The binder, a nanobody, covered a mixed surface on a DUF4878 domain-containing protein: a largely hydrophobic patch of helix, the strands beside it, and surrounding loops rich in charged side chains.

Target sequence: MKHLVICSLVLLFISCSQTKNLSPAETATIVAKSFFTKDEPVLKKHTTAEGYSSLITVQNMMPDSDKVIEVEILDEAIDKEIAWVKYKTTYDGKPGVFKLVKDNGQWMVTSKGPRERGPF

Starting nanobody: EVQLVESGGGVVQPGGSLRLSCAASGFILSDLDNYWYRQAAGIERELIASIAPAGSTKYVDSVKGRFTISRDNSENTMYLQMNSLRAEDTGLYYCASLEVLDITSARVKRYWGQGTLVTVSS

Folding the sequences together gives this model.
């Protein structure tokens, strides 16, 4: 049995090995969770190089959290190869906004310019 | 206006205890990440303890088990309880707060207190 067949069967239940099929909101959830729990391998898998660099810079300033991090998606806007996701987490309850780009069929959280606020 | 004001520094013998306070005004302390730093003479400022909005704490190895960071949200004040003090704990102690504005553009605001001096000497 091939490794790919097993991954295809798990696709219906959202698998980390099938990141190309995740929605912008699902990707944002993974990125927010991995950011606040300092899970760098997962964070790197779902972010552009620019996005990862920005997130790691901030993450290195922040304390660890030993609490379960829950993510609530507040809004999502998709326009072709760009998406915006508004979210909040149980870390501090403050809304955040991710910009996502599609790279090789996979949505990835990327960095924002200083004036880039998205549609929300 | 935003302020952080440390107090409780002083002179103490090795093995003694001291409790530092950091009173915040102009913002809610539990909305931000909060920290204690120390700076010995001729050395860069060192992070020693932190407390997250939900109360999770972290310590550097050199103070773990001896120092305890805590926060009283009703008084908008955080504390550093320092036990089993050593000569190498001598320095200027600062509280700080970090407001994260946007994690994907690395926008943060950092607020600093003025510092309170701790001297551990026999």
């Amino acid at each position: 049995m091939k490794h790919l067949v097993i991954c295809s069967l798990v696709l219906l239940f959202i698998s980390c090995s099938q990141t190309k099929n995740l929605s912008p909101a699902e990707t944002a959830t993974i990125v927010a969770k991995s950011f606040f729990t300092k899970d760098e391998p997962v964070l790197k898998k779902h972010t552009t190089a620019e996005g990862y660099s920005s997130l790691i810079t901030v993450q290195n300033m922040m304390p660890d959290s030993d609490k379960v991090i829950e993510v609530e998606i507040l809004d999502e806007a998709i326009d072709k190869e760009i998406a915006w996701v508004k979210y909040k987490t149980t870390y501090d309850g403050k809304p955040g906004v991710f910009k996502l780009v599609k790279d090789n069929g996979q949505w990835m959280v990327t960095s924002k310019g200083p004036r880039e606020r998205g549609p929300f | 206006e935003v302020q952080l004001v440390e107090s409780g520094g002083g002179v103490v013998q090795p093995g003694g205890s001291l409790r530092l306070s950091c009173a915040a005004s102009g913002f809610i302390l539990s909305d931000l990440d909060n920290y204690w730093y120390r700076q010995a003479a001729g050395i860069e400022r060192e992070l020693i303890a932190s407390i997250a909005p939900a109360g999770s704490t972290k310590y550097v190895d050199s103070v773990k088990g001896r120092f305890t960071i805590s926060r009283d949200n009703s008084e908008n004040t955080m504390y550093l309880q320092m036990n089993s003090l050593r000569a190498e704990d001598t320095g200027l102690y600062y509280c700080a707060s970090l407001e994260v504005l946007d994690i994907t553009s690395a926008r943060v605001k950092r607020y600093w207190g003025q510092g309170t001096l701790v001297t551990v000497s026999s």

All structures and outcomes here were computed, not measured. Numbering runs sequentially along each chain rather than by an antibody scheme, and swap positions always refer to the binder.

At the start, the binder's CDR3 loop lay against target F35, L55, V58, M61 and F98, while CDR1 and CDR2 met the stretch from target M61 to K67 and the loop carrying Y91. This design was the first lead, and each trial was built on the current lead.

## Trial 1: position 35

Y to V at position 35 was predicted to be a large setback. The CDR1 tyrosine had hydrogen-bonded to the backbone of target M61 and rested against P63. With valine, the binder could not be placed reliably, perhaps because a short side chain without a hydroxyl could replace neither contact. The swap was dropped.

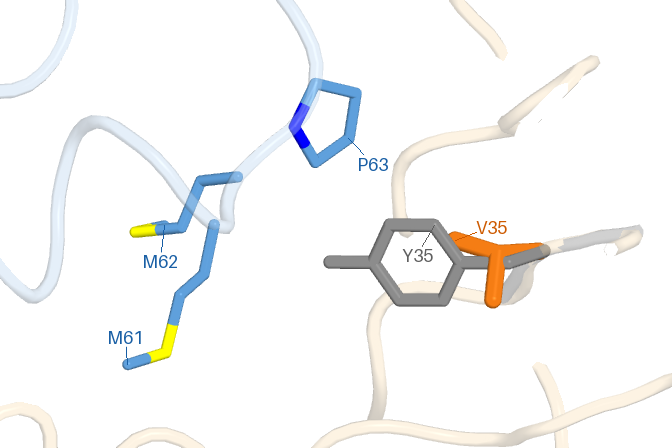
Y to V at position 35, overlaid on the earlier pose, with the old side chain gray, the new one orange, and target M61, M62 and P63 blue. Here and below, any dashes link polar atoms that lie close in one sampled model; the description keeps to bonds found in a majority of the models.

## Trial 2: position 58

Tried K to N at position 58; predicted binding rose. In CDR2, a salt bridge to target D64 gave way to a hydrogen bond with that residue's backbone. Binder S56 gained a hydrogen bond to target S65, while binder S50 eased away from target P63. The compact amide may have fitted this loop better than a long, flexible lysine. This became the current lead.

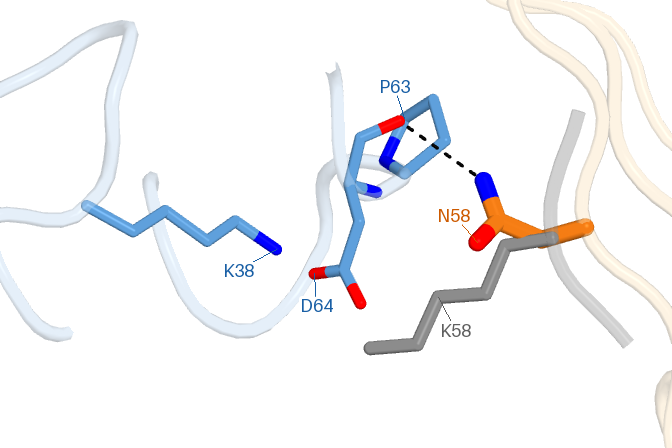
K to N at position 58, with target K38, P63 and D64.

## Trial 3: positions 50 and 105

Swaps: S to G at position 50 and S to T at position 105; predicted standing: far below the current lead. Binder S50 had only grazed target P63, and binder S105 had only brushed target S54 and K112. No dependable pose emerged, which such faint contacts did not explain. Neither swap was kept.

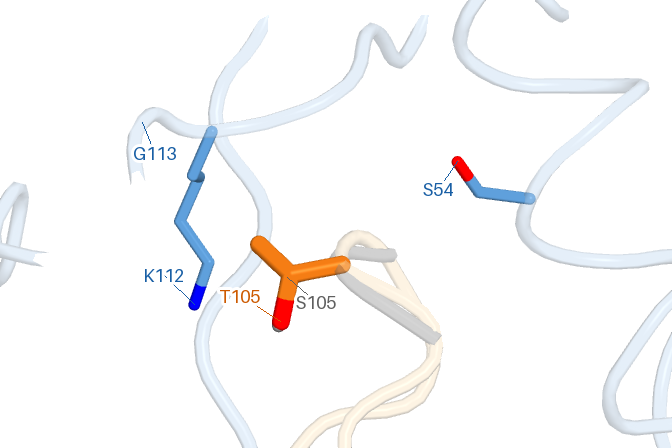
S to T at position 105, with target S54, K112 and G113.

## Trial 4: positions 35, 56 and 106

Y to I at position 35, S to N at position 56 and A to N at position 106 were together a large predicted setback. Binder I35 lost the bond to target M61 and the contact with P63. Binder N56 still bonded to target S65 but not D66, and binder N106 touched target S54 but no longer T57. Losing the tyrosine was a plausible cause, given trial 1, though not isolated here. The lead stood.

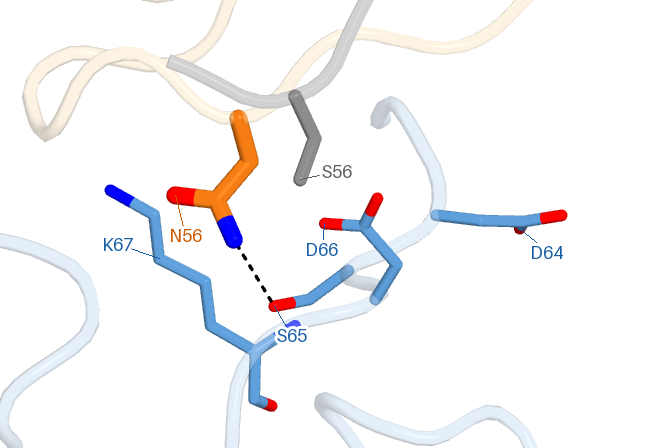
S to N at position 56, with target D64, S65, D66 and K67.

## Trial 5: positions 31, 102 and 105

Tried D to I at position 31, D to L at position 102 and S to A at position 105; modelled binding fell sharply, and the pose became uncertain. Binder D102 had formed a salt bridge with target K112, whereas the other two residues hardly reached the target. Removing that charge may have mattered most, but the effects could not be separated. All three were discarded.

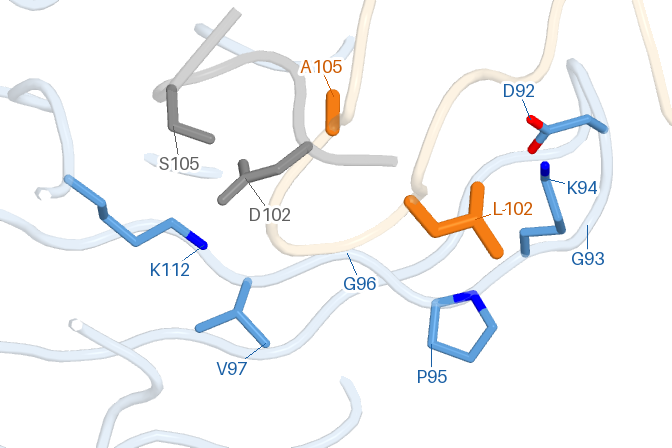
S to A at position 105 and D to L at position 102, overlaid on the earlier pose near target K94, V97 and K112.

## Trial 6: positions 33 and 54

The pair D to P at position 33 and A to G at position 54 was predicted to outperform the current lead. Proline stayed against target P63 but gave up the aspartate's contacts with Y91. The glycine backbone hydrogen-bonded to target K67, and binder S50 returned to target P63. A stiffer, less charged CDR1 or a more pliable CDR2 turn could have helped. Both swaps were carried forward.

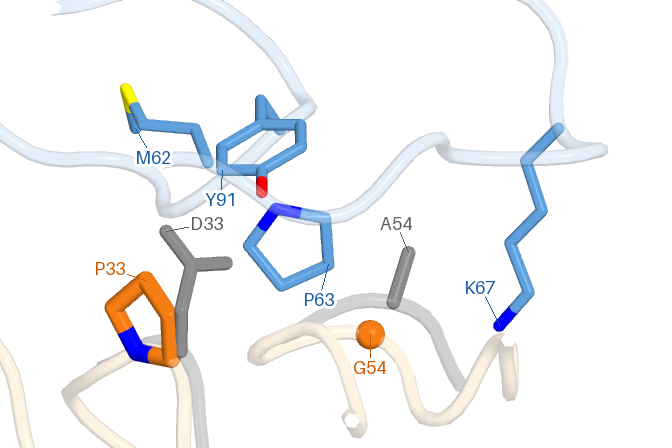
D to P at position 33 and A to G at position 54, with target P63, K67 and Y91.

## Trial 7: positions 33, 54 and 98

P to D at position 33, G to L at position 54 and L to F at position 98 were computed to be a major setback. The old residues had met target P63, K67 and M61, respectively, and the variant found no reliable pose. Added bulk or the restored charge might have been responsible. The lead was unchanged.

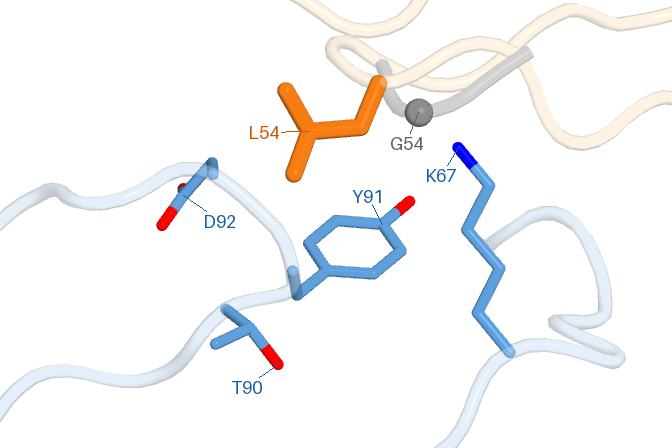
G to L at position 54, with target K67, Y91 and D92.

## Trial 8: position 35

Tried Y to L at position 35; predicted binding dropped steeply. Leucine made no lasting contact where tyrosine had held target M61 and P63. As with valine, hydrophobicity alone seemed insufficient: the site probably needed the ring's reach, its hydroxyl, or both. Tyrosine stayed.

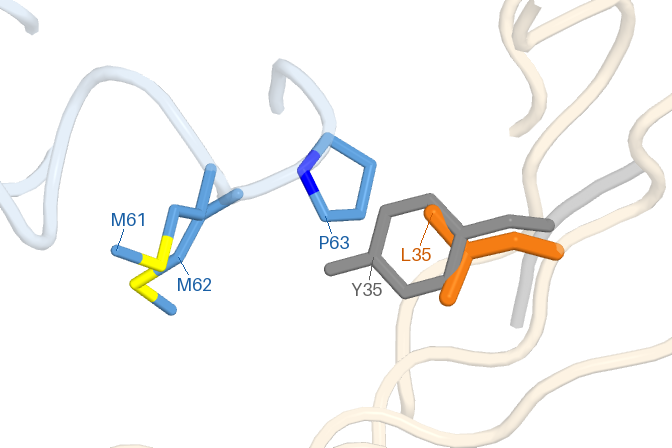
Y to L at position 35, with target M61, M62 and P63.

## Trial 9: position 98

Swap: L to W at position 98; computed standing: far behind the current lead. Leucine had sat against target M61, and with tryptophan no trustworthy placement was found. The indole was probably too large for the space beside this helix. Leucine was retained.

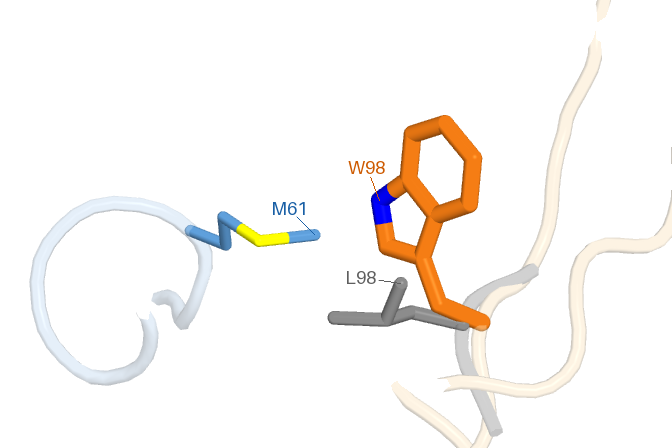
L to W at position 98, with target M61.

## Trial 10: position 104

T to S at position 104 was a predicted setback. Serine still touched target F98 but lost the contact with L55 and the backbone-to-backbone hydrogen bond with K112. Some CDR2 contacts also disappeared. Threonine's branched side chain may have both filled space and steadied the loop, and it stayed in the lead.

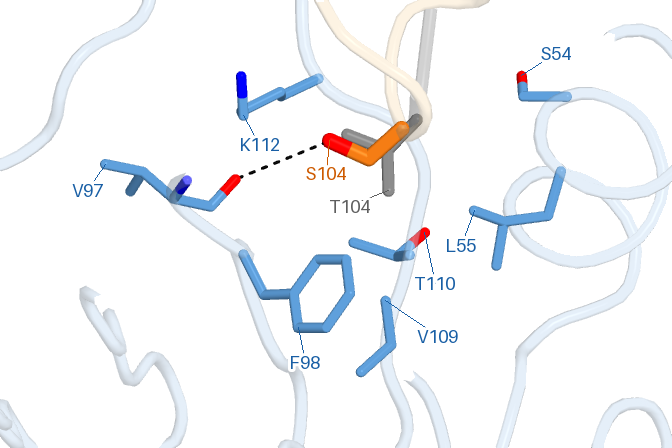
T to S at position 104, with target L55, F98 and K112.

## Trial 11: positions 53 and 56

Tried P to R at position 53 and S to H at position 56; modelled binding held about steady. Arginine added a hydrogen bond to the backbone of target Y91 but brought a positive charge near K67. Histidine lay against target D64 and S65 without serine's bonds to D66. Gains and losses may have cancelled, and neither swap was adopted.

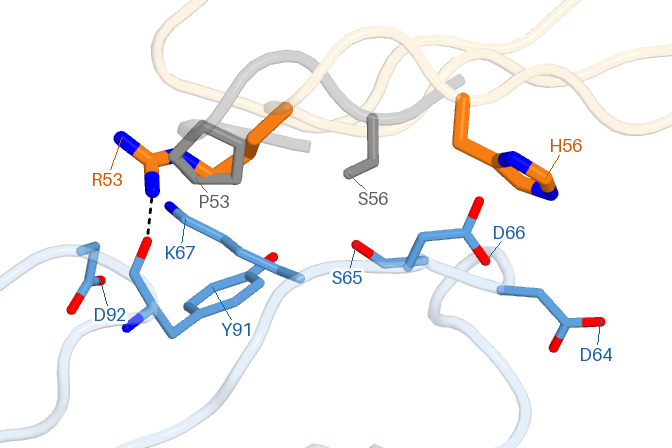
S to H at position 56 and P to R at position 53, with target S65, D66, K67 and Y91.

## Trial 12: positions 32 and 104

Together, L to D at position 32 and T to W at position 104 were predicted to underperform the current lead. Aspartate gained a salt bridge with target K94. Tryptophan spread onto target G51 and V109 through K112, bonding to the backbone of T110 instead of K112. However, binder V100 left target V58 and binder I103 left target F98, so the large ring may have gained its contacts at its neighbours' expense. The pair was set aside.

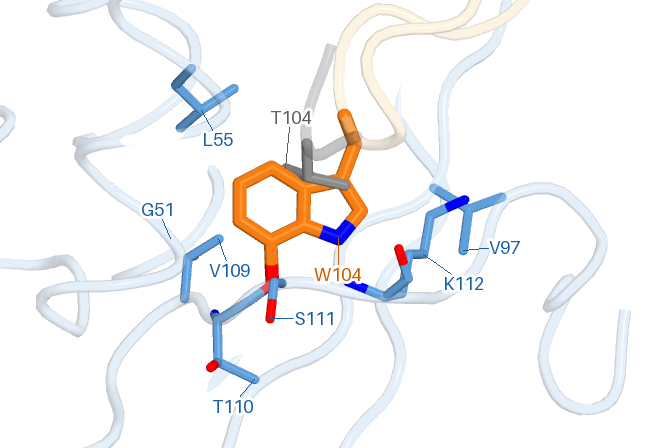
T to W at position 104, with target G51, L55, T110 and K112.

## Trial 13: position 56

S to D at position 56 was, by prediction, a wash. Aspartate kept the bond to the backbone of target D66 and added a hydrogen bond to S65 and a salt bridge with K67, but lost serine's other bond to D66. Exposed salt bridges often yield little, since water competes for both charges. Serine stayed.

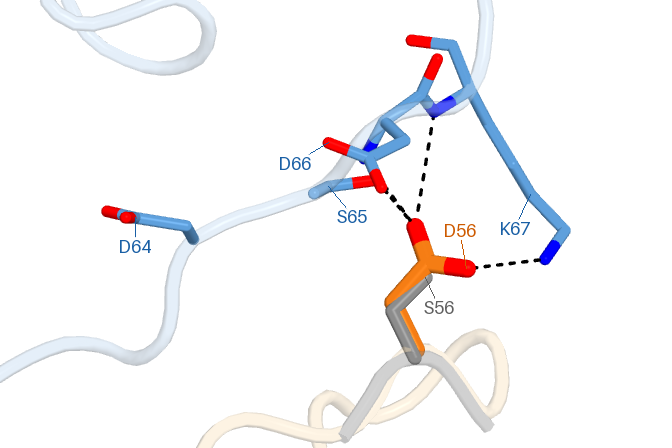
S to D at position 56, with target S65, D66 and K67.

## Trial 14: positions 31, 51 and 105

Tried D to E at position 31, I to M at position 51 and S to P at position 105; computed binding rose. Proline settled against target S54, T57 and V58, where serine had made only glancing contact. The backbone of binder E31 bonded to target K94, while position 51 remained peripheral. Binder D102 gained a bond to the backbone of target V97, though binder V100 and T104 lost some packing. Proline plausibly stiffened CDR3 and offered the helix a nonpolar surface, but its share was not isolated. All three entered the current lead.

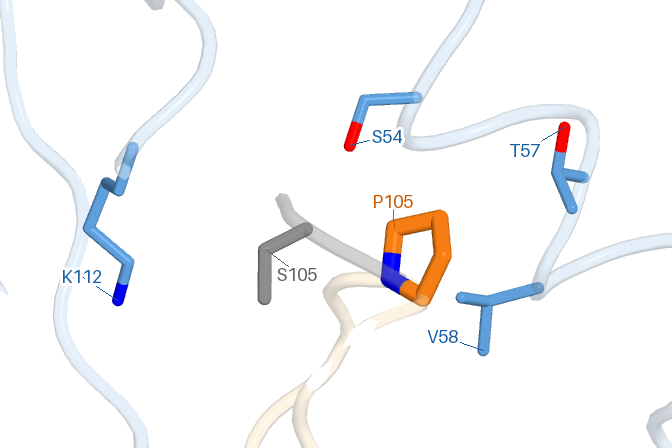
S to P at position 105, with target S54, T57 and V58.

## Trial 15: positions 33 and 108

Swaps: P to D at position 33 and V to I at position 108; predicted standing: far below the current lead. The binder shifted on the target. Aspartate made no stable contact where proline had met target P63, and isoleucine kept target M61 but lost V58. Binder D102 also lost its bond to target V97, suggesting a disturbance beyond the swapped sites. Neither was kept.

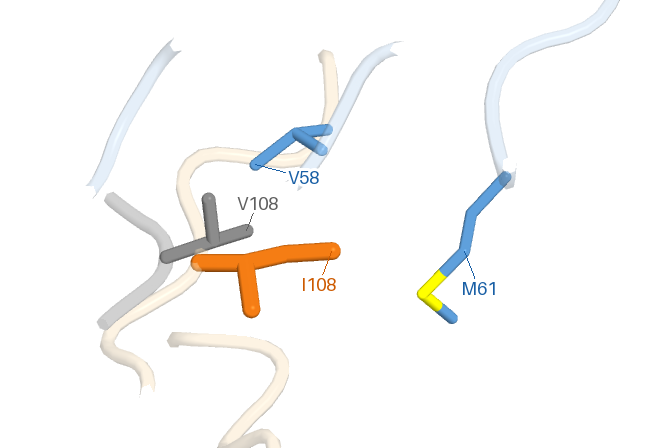
V to I at position 108, with target V58 and M61 and the old binder overlaid on the new pose.

## Trial 16: position 108

V to I at position 108 alone was a predicted setback. Both residues touched target V58 and M61, so the contacts did not explain it, although crowding was possible. The loss was milder than in trial 15, implying that aspartate at position 33 had added harm there. Valine remained.

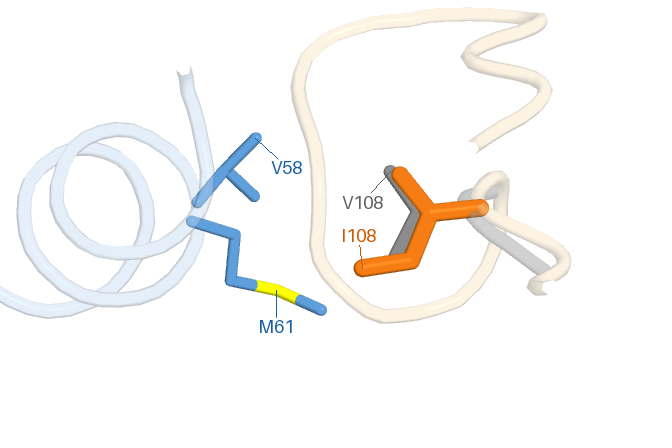
V to I at position 108, with target V58 and M61.

## Trial 17: positions 33, 58 and 103

Tried P to D at position 33, N to K at position 58 and I to L at position 103; predicted binding fell heavily. Aspartate and lysine recovered their original contacts with target Y91 and D64, but binder S56 lost its hold on target S65 and D66. Leucine kept target F35, L55 and F98 while missing V58. A poorer fit at either the polar loop or the hydrophobic patch could have contributed. The lead stood.

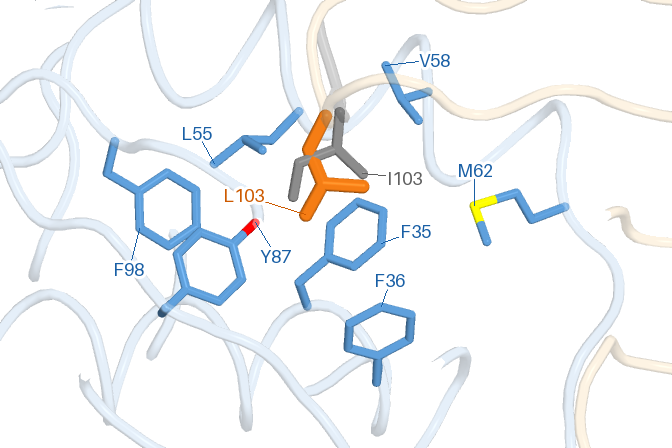
I to L at position 103, with target F35, L55, V58 and F98.

## Trial 18: position 102

D to N at position 102 was computed to underperform the current lead. Asparagine preserved the hydrogen bond to the backbone of target V97 but lost the salt bridge with K112. Because the two side chains are so similar in shape, the charge itself appeared useful. Aspartate was retained.

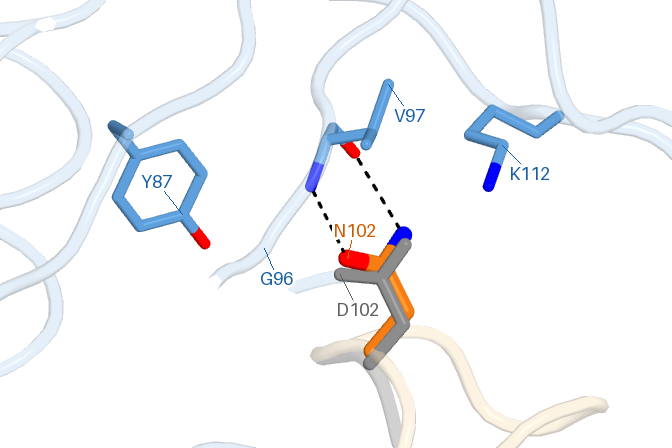
D to N at position 102, with target V97 and K112.

## Final design and interface preferences

The best design came from trial 14 and was predicted to be far better than the start. It carried E31, P33, M51, G54, N58 and P105 as its new residues.

Final sequence: EVQLVESGGGVVQPGGSLRLSCAASGFILSELPNYWYRQAAGIERELIASMAPGGSTNYVDSVKGRFTISRDNSENTMYLQMNSLRAEDTGLYYCASLEVLDITPARVKRYWGQGTLVTVSS

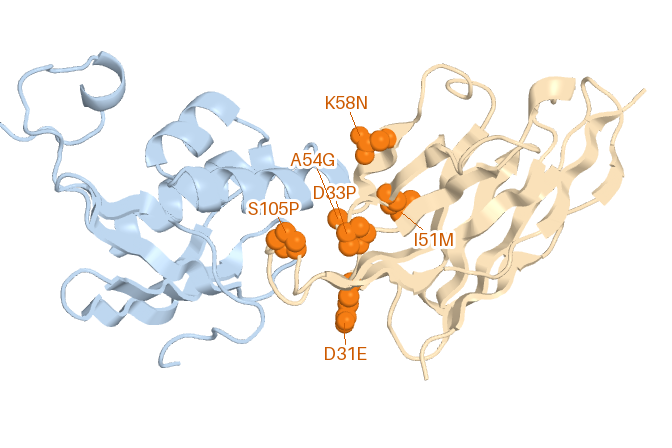
The whole final complex, with the target pale blue, the binder pale orange and side chains that differ from the start as orange spheres.

On the target's hydrophobic patch, the predictions favored moderately sized nonpolar side chains in CDR3: binder L98 against target M61, binder I103 among target F35, L55, V58 and F98, and binder V108 across target V58 and M61. They also favored threonine at position 104 and a negative charge at position 102, facing target K112. Proline at position 105 sat along the helix, though its benefit was seen only with other swaps.

Along target M61 to D66, the predictions favored hydrogen bonds to the backbone, supplied by binder Y35, N58 and a small polar residue at position 56, where serine and aspartate fared alike. Proline at position 33 was preferred to aspartate beside target P63.

They argued against aliphatic replacements for binder Y35, extra bulk at positions 98 and 108, trimming binder T104 and neutralizing binder D102. Extra salt bridges at the rim brought no clear predicted gain, so the favored binder paired close-fitting nonpolar contacts with hydrogen bonds to the target's backbone.